Student: The target is a YXWGXW repeat-containing protein from Burkholderiales: MAALVAGSALVGACTTVVQQPAHQRAVIREVPAPLVEVIPALPGPGLHWVPGHWAWREGNWRWIAGHYVASAVPPMPAPYVEMLPPAPSPMHVWVRGHWYWGEHGWVWARGTWVLR

The starting minibinder is: MAKRKLTAAERRQVARDRRRVLRLLKRLERKFKGKRQQRDIRWIRENINRFSLDYLPQAIKIFEKILEIADMNHAKGQLALVVEDLKRILQ

Backbone model:
Amino acid sequence: MAALVAGSALVGACTTVVQQPAHQRAVIREVPAPLVEVIPALPGPGLHWVPGHWAWREGNWRWIAGHYVASAVPPMPAPYVEMLPPAPSPMHVWVRGHWYWGEHGWVWARGTWVLR
Amino acid sequence: MAKRKLTAAERRQVARDRRRVLRLLKRLERKFKGKRQQRDIRWIRENINRFSLDYLPQAIKIFEKILEIADMNHAKGQLALVVEDLKRILQ
Repeated sequence: MAALVAGSALVGACTTVVQQPAHQRAVIREVPAPLVEVIPALPGPGLHWVPGHWAWREGNWRWIAGHYVASAVPPMPAPYVEMLPPAPSPMHVWVRGHWYWGEHGWVWARGTWVLR
Repeated sequence: MAKRKLTAAERRQVARDRRRVLRLLKRLERKFKGKRQQRDIRWIRENINRFSLDYLPQAIKIFEKILEIADMNHAKGQLALVVEDLKRILQ
């Protein structure tokens, strides 16, 4: 069986290899698949559900559990497509940009190179 | 980052890709009416000769994606991100 297939159903880091310009390969840390949540009953009128989502925190993907807020919650937008700048070294991996819920709504966290 | 000499074939590819970018920029100008987006598109046009063989195809794919995005606020965000990315690459 080919060992090159990344398991999108596995818990933990998902890795994709993307051909970089000019003879380089980049290792990408993809956002993990969302966890399945049970949405609790609405606690009161005027509250809106923020779905659980992954965010990159302190060198790891962290699950931020779904919760109710008083503000409107639009659907999480589709991810932006990023251009990858050259890796600072072969030991760097690209952590893919992603949306997270901030004080004023969904916020795009840009991708960044990190040491593995 | 040392520049290498491009082959004749590579120079032709860069010229083709730059022409394709210029055509896409005309379509982007029609799609976006805001001053910020027009300034960003002008910046791309003014700097097109600084984009290398390696980055032009990536930019083309993203510009084509922007034209496909129906939600104008999302399209504006995608445009802002690619301009930011291009500026970082030219740094």

How does it sit?

Tutor: Every structure and outcome here is a computer prediction, not a measurement. Binder helix 4 lies along a target loop, where its His74, Gln78 and Asp85 hydrogen-bond to the backbone of target Ala78, Val81 and Met83, respectively. Side chains from binder helices 3 and 4, including Tyr55, Ile62, Leu86 and Ile89, surround target Met83. Binder Glu84 forms a salt bridge with target Arg110, which also has binder Arg88 nearby.

Student: With that as the template, does p.Asp54Ser/p.Gln58Asn show enhanced affinity?

Tutor: No, predicted affinity is comparable. In a binder loop, Ser54 trades a backbone hydrogen bond with target Ala22 for packing against target Pro21, while the shorter Asn58 only grazes target Met83. Neither original contact seems essential here, and the template stays.

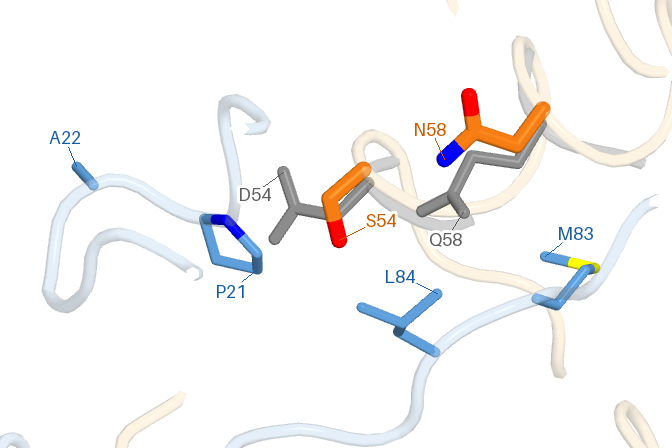
The p.Asp54Ser/p.Gln58Asn changes, with old side chains gray, new ones orange, and target Pro21, Ala22 and Met83 blue. In every panel, a dashed line is a polar contact in that particular model; the text goes by what most predictions agree on, which may be fewer bonds.

Student: Is p.Gly77Ala/p.Glu84Leu harmful or helpful?

Tutor: Very harmful, the prediction suggests, and no reliable pose emerges. Leucine cannot keep the salt bridge to target Arg110, and alanine adds a methyl group where glycine brushes target Tyr80. Either could be responsible.

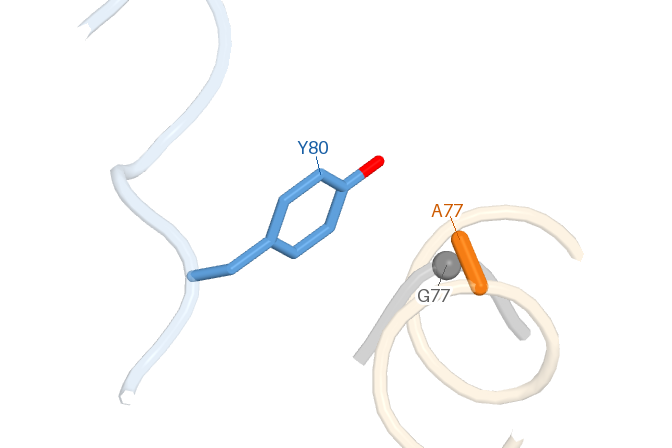
The p.Gly77Ala change beside target Tyr80.

Student: Will p.Glu84Asp/p.Leu86Gln/p.Arg88His let the binder engage the target more strongly?

Tutor: No, it is predicted to engage far less strongly, and its placement is uncertain. Aspartate shortens the acid reaching target Arg110, and glutamine puts a polar group where leucine meets target Met83. These may outweigh any relief from removing binder Arg88's charge.

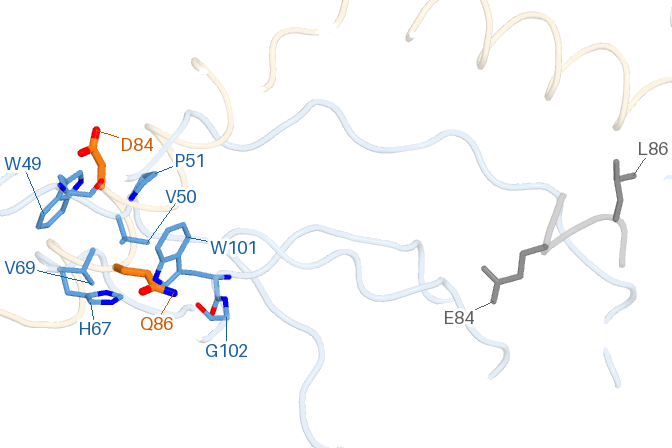
The p.Glu84Asp/p.Leu86Gln changes overlaid on the template's pose, with target Trp49, His67 and Trp101.

Student: Does p.His74Val/p.Glu84Asp enhance affinity?

Tutor: No, predicted affinity is greatly diminished, with no dependable pose. Valine's side chain cannot replace histidine's hydrogen bond to target Ala78, though the shortened acid at binder position 84 is again a suspect.

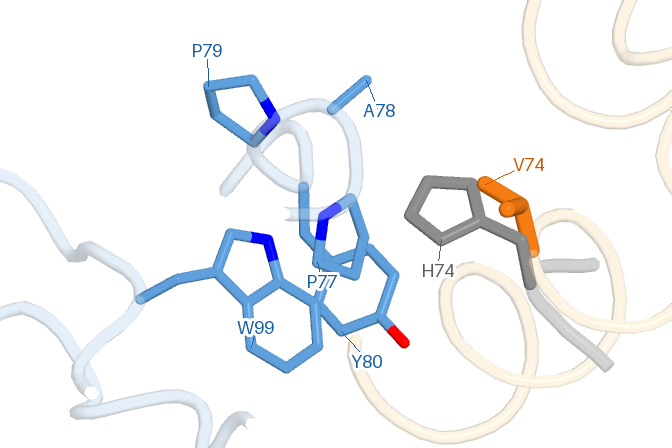
The p.His74Val change near target Ala78 and Tyr80.

Student: Does p.Leu86Ala/p.Arg88Glu hurt or help?

Tutor: It helps, in the prediction, and becomes the template. Binder Glu88 turns a repulsion with target Arg110 into a salt bridge, and binder Asp85 gains one there too. Ala86 gives up leucine's packing against target Met83, so charge reversal is the likelier explanation, although it is not isolated.

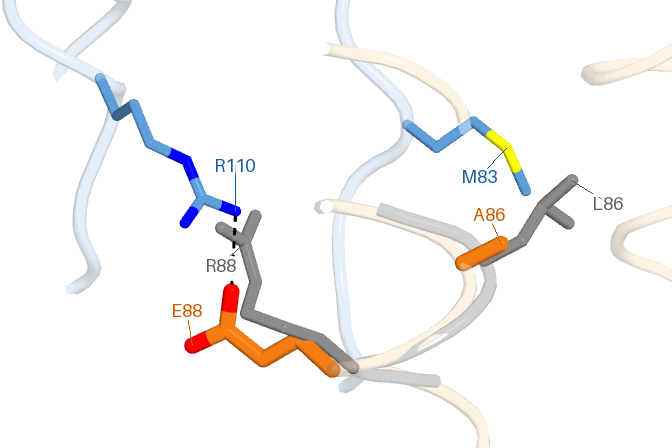
The p.Leu86Ala/p.Arg88Glu changes with target Met83 and Arg110.

Student: Will p.Leu81Ile/p.Glu84Gly make it engage more strongly?

Tutor: No, about as strongly, as modelled, so neither change is kept. Isoleucine retains leucine's contacts with target Tyr80 and Trp108 but not Arg110. Binder Glu84 now only skims that arginine, as does glycine, so its charge seems dispensable with binder Asp85 and Glu88 present.

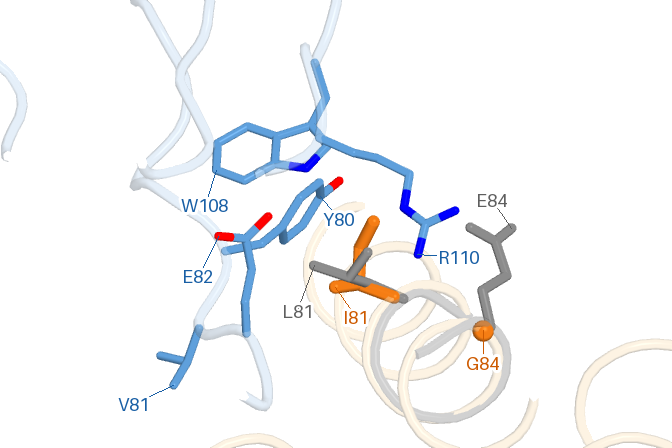
The p.Leu81Ile/p.Glu84Gly changes with target Tyr80, Trp108 and Arg110.

Student: Does the p.His74Phe/p.Glu88Ser variant improve on the template's affinity?

Tutor: No, computed affinity is diminished. Phenylalanine rests against target Pro77, Ala78 and Tyr80 but lacks histidine's hydrogen bond, and serine forfeits the salt bridge to target Arg110. Added packing, including binder Gln58 against target Met83, apparently cannot compensate.

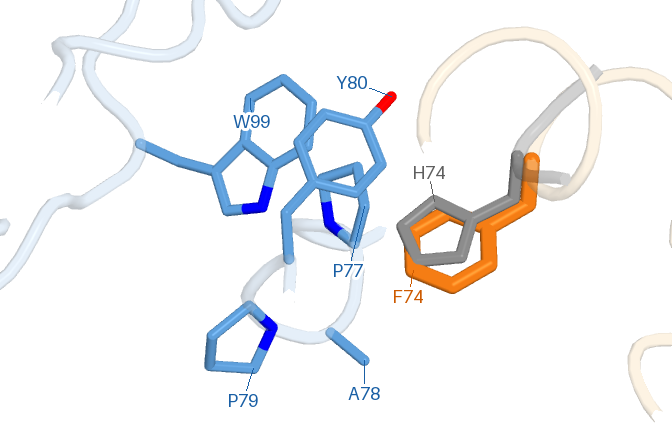
The p.His74Phe change beside target Pro77, Ala78 and Tyr80.

Student: Is p.Gln78Met/p.Glu84Gln harmful or helpful?

Tutor: Helpful, by prediction, and both changes join the template. Met78 keeps the packing against target Tyr80 and Val81, Gln84 settles against target Arg110, and binder Ile62 reaches target Glu82. Yet hydrogen bonds to the backbone of target Val81 and Met83 disappear, and binder Asp85 nears the like charge of target Glu82. Better packing may outweigh those costs, but the contacts leave it unclear.

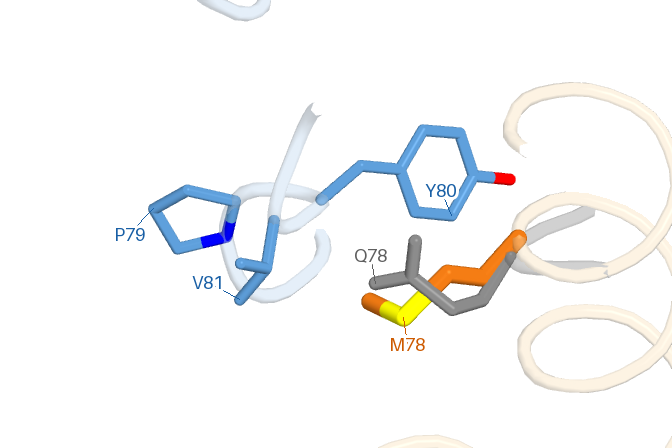
The p.Gln78Met change with target Pro79, Tyr80 and Val81.

Student: Will p.Ala86Lys/p.Ile89Val strengthen engagement?

Tutor: No, expected binding is far weaker, without a trustworthy pose. Lysine brings a long, charged chain near hydrophobic target Met83, while valine has less bulk than isoleucine to cover target Met83 and Pro85. Both could disturb this patch.

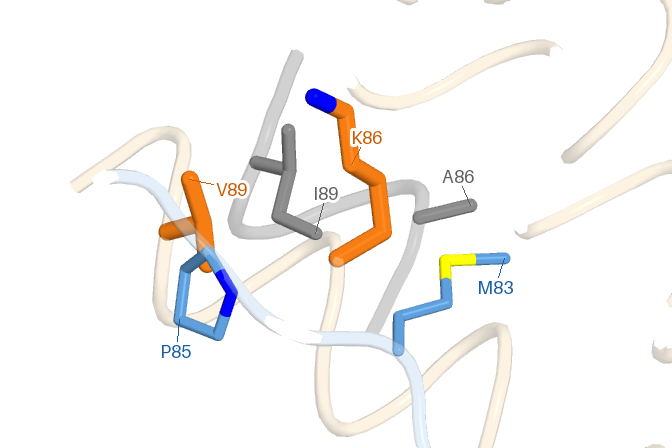
The p.Ala86Lys/p.Ile89Val changes near target Met83 and Pro85.

Student: Does p.Asp54Asn/p.Ile62Thr/p.Asp85Leu show enhanced affinity?

Tutor: No, modelled affinity falls sharply, and the pose is unresolved. Threonine is smaller and more polar than the isoleucine lying across target Val81, Glu82 and Met83, and leucine cannot pair with target Arg110. Asparagine could still hydrogen-bond to target Ala22, making it a weaker suspect.

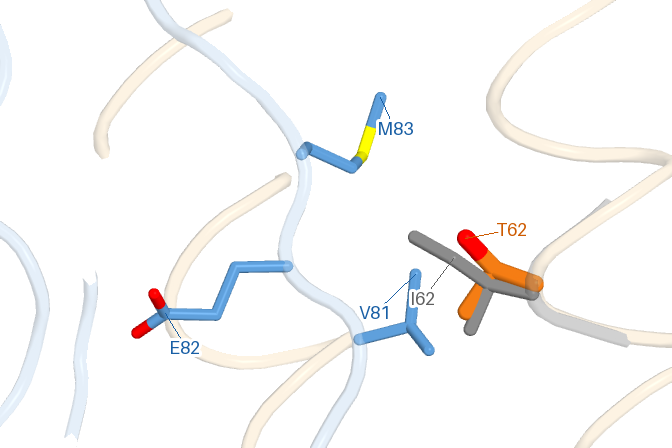
The p.Ile62Thr change overlaid on the template's pose, with target Val81, Glu82 and Met83.

Student: Does p.Pro57Ile/p.Gly77Ile help or harm?

Tutor: It harms predicted binding greatly, leaving no clear placement. Binder Pro57 has no consistent target contact but may shape helix 3. Isoleucine at binder position 77 may crowd target Tyr80, which glycine only brushes.

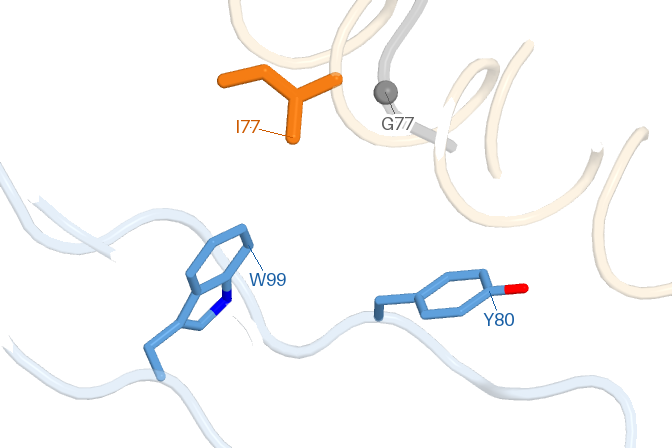
The p.Gly77Ile change with target Tyr80 and Trp99.

Student: Will the binder engage more strongly with p.Phe51Met/p.Asp54Ser/p.Gly77Ser?

Tutor: No, far less strongly in the prediction, with no settled pose. Ser54 is tolerated in the first variant, which points toward the other changes. Serine at binder position 77 may crowd target Tyr80. Binder Phe51 has no lasting target contact, so the interface cannot explain any effect there.

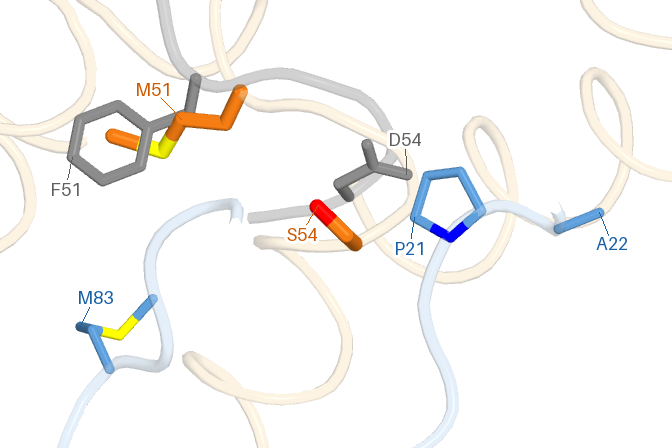
The p.Phe51Met/p.Asp54Ser changes with target Pro21, Ala22 and Met83.

Student: Is affinity enhanced by p.Met78Ile/p.Asp85His?

Tutor: No, computed affinity is much diminished, and the arrangement is uncertain. Histidine removes an acid from beside target Glu82, but that acid also pairs with target Arg110. Branched isoleucine may also fit target Tyr80 and Val81 less well than flexible methionine.

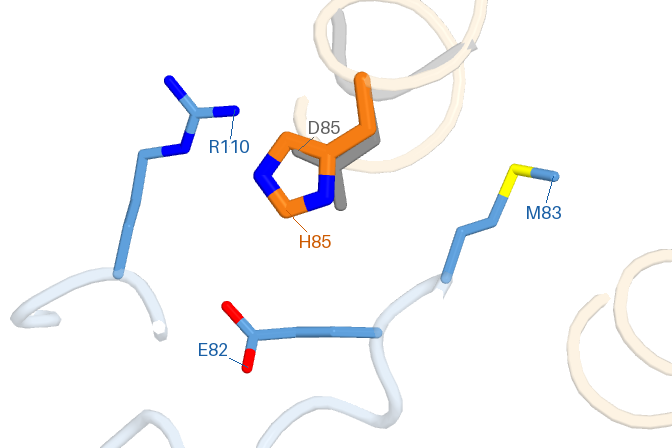
The p.Asp85His change overlaid on the template's pose, with target Glu82, Met83 and Arg110.

Student: Is p.Gly77Ser/p.Leu81Trp/p.Ile89Leu harmful or helpful?

Tutor: Very harmful, as modelled, with no convincing pose. Tryptophan may be too large for leucine's place among target Tyr80, Trp108 and Arg110. However, binder Gly77 is replaced again, and Leu89 alters the shape facing target Met83 and Pro85, so the cause stays open.

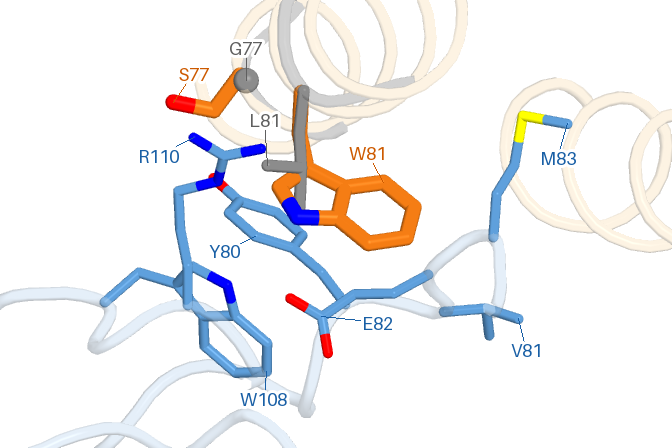
The p.Gly77Ser/p.Leu81Trp changes overlaid on the template's pose, with target Tyr80, Trp108 and Arg110.

Student: Will p.Asp54Tyr/p.Tyr55Ile/p.Ile89Met let it engage more strongly?

Tutor: Yes, more strongly by prediction, and this becomes the template. Where binder Asp54 hydrogen-bonds to target Ala22, Tyr54 bonds to the backbone of target Leu84 and lies against target Leu84, Pro85 and Pro86. Aromatic rings often pack well on prolines, which may contribute. Ile55 keeps contact with target Met83 but not Pro86, and Met89 covers target Met83 and Pro85 as isoleucine does. Binder Gln58 also packs against target Met83, and binder Asp85 regains its hydrogen bond there, so the benefit may be shared.

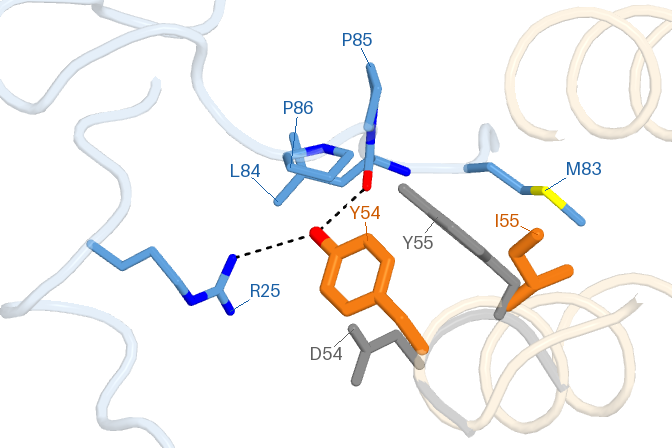
The p.Asp54Tyr/p.Tyr55Ile changes, with the old binder overlaid on the new pose, near target Met83, Leu84, Pro85 and Pro86.

Student: Does p.Tyr54Gly/p.Leu81Arg show enhanced affinity?

Tutor: No, predicted affinity drops steeply. Glycine loses tyrosine's hold on target Leu84 through Pro86 and merely grazes target Pro21. Arginine still meets target Tyr80, but loses target Trp108 and brings positive charge beside target Arg110, which binder Gln84 stops packing against. Lost packing and repulsion probably both matter.

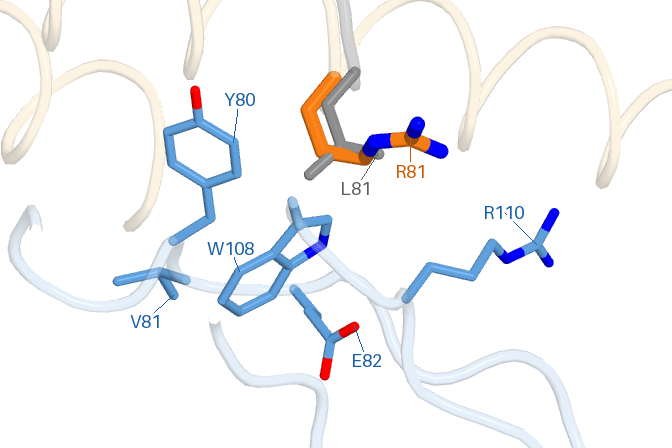
The p.Leu81Arg change with target Tyr80, Trp108 and Arg110.

Student: Does p.Ile62Glu/p.Gly77Asp/p.Gln84Ala hurt or help?

Tutor: It hurts computed binding badly, and no pose is reliable. Glutamate replaces a hydrophobic contact with a charge that target Glu82 could repel. Aspartate adds bulk and charge near target Tyr80, and alanine probably falls short of target Arg110.

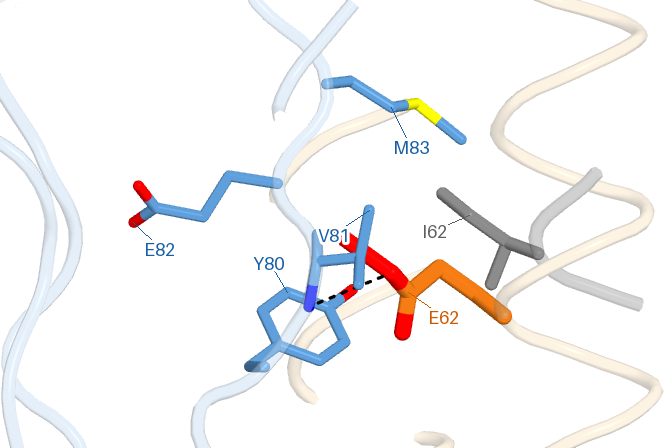
The p.Ile62Glu change near target Val81, Glu82 and Met83.

Student: Will p.Ile62Asn/p.Lys65Trp/p.Met78Phe strengthen engagement?

Tutor: No, it is expected to be far weaker, with the binder's position in doubt. Polar asparagine probably gives up isoleucine's packing across target Val81 through Met83. The new rings may also crowd the loop, where binder Lys65 skims target Val81 and binder Met78 meets target Tyr80.

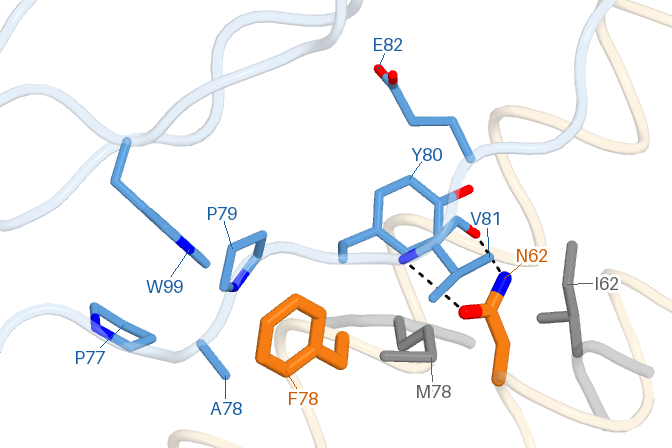
The p.Ile62Asn/p.Met78Phe changes with target Tyr80, Val81 and Glu82.

Student: Does p.Gln58Leu/p.Leu81Tyr enhance affinity?

Tutor: No, modelled affinity is greatly diminished, without a dependable pose. Binder Gln58 now hydrogen-bonds to the backbone of target Leu84, which leucine's side chain cannot do. Tyrosine, like tryptophan, may overfill the space beside target Tyr80, Trp108 and Arg110.

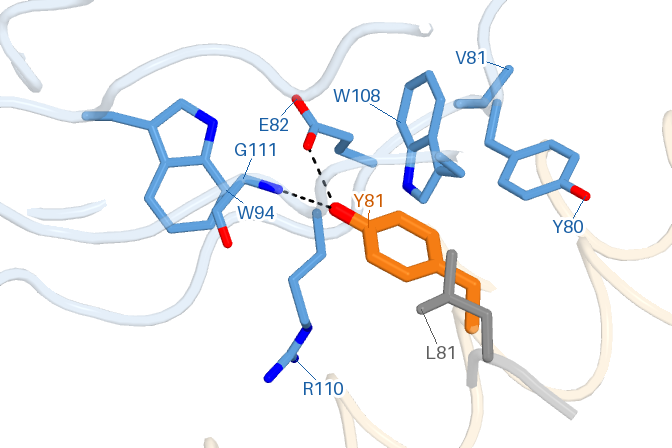
The p.Leu81Tyr change among target Tyr80, Trp108 and Arg110.

Student: Which design comes out best?

Tutor: The template carrying p.Asp54Tyr/p.Tyr55Ile/p.Gln78Met/p.Glu84Gln/p.Leu86Ala/p.Arg88Glu/p.Ile89Met, which has a confidently modelled interface and far better predicted binding than the start: MAKRKLTAAERRQVARDRRRVLRLLKRLERKFKGKRQQRDIRWIRENINRFSLYILPQAIKIFEKILEIADMNHAKGMLALVVQDAKEMLQ

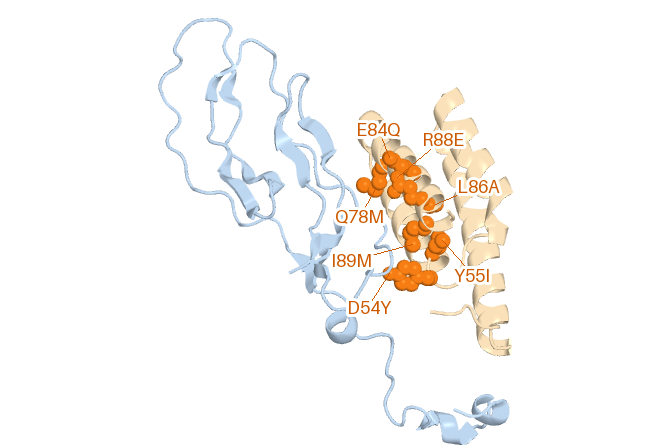
The whole final complex, with the target pale blue, the binder pale orange and side chains that differ from the start as orange spheres.

Student: So what does this target want from a binder?

Tutor: The predictions favor covering the target loop from Pro77 to Pro86 with hydrophobic side chains while hydrogen-bonding to its backbone. Binder Ile55, Ile62 and Met89 surround target Met83, binder Met78 meets target Tyr80, and binder Tyr54 lies against target Pro85 and Pro86. The hydrogen bonds come from binder Tyr54, Gln58, His74 and Asp85. Acids at binder positions 85 and 88 suit target Arg110, leaving binder position 84 free to be neutral, while leucine or isoleucine at binder position 81 fits target Tyr80 and Trp108.

On the binder, the predictions disfavor positive charge facing target Arg110, large rings at 81, polar residues at 62 or 86, losing His74 or Asp85, and anything bigger than glycine at 77. Because the changes always come in groups, each preference remains an inference.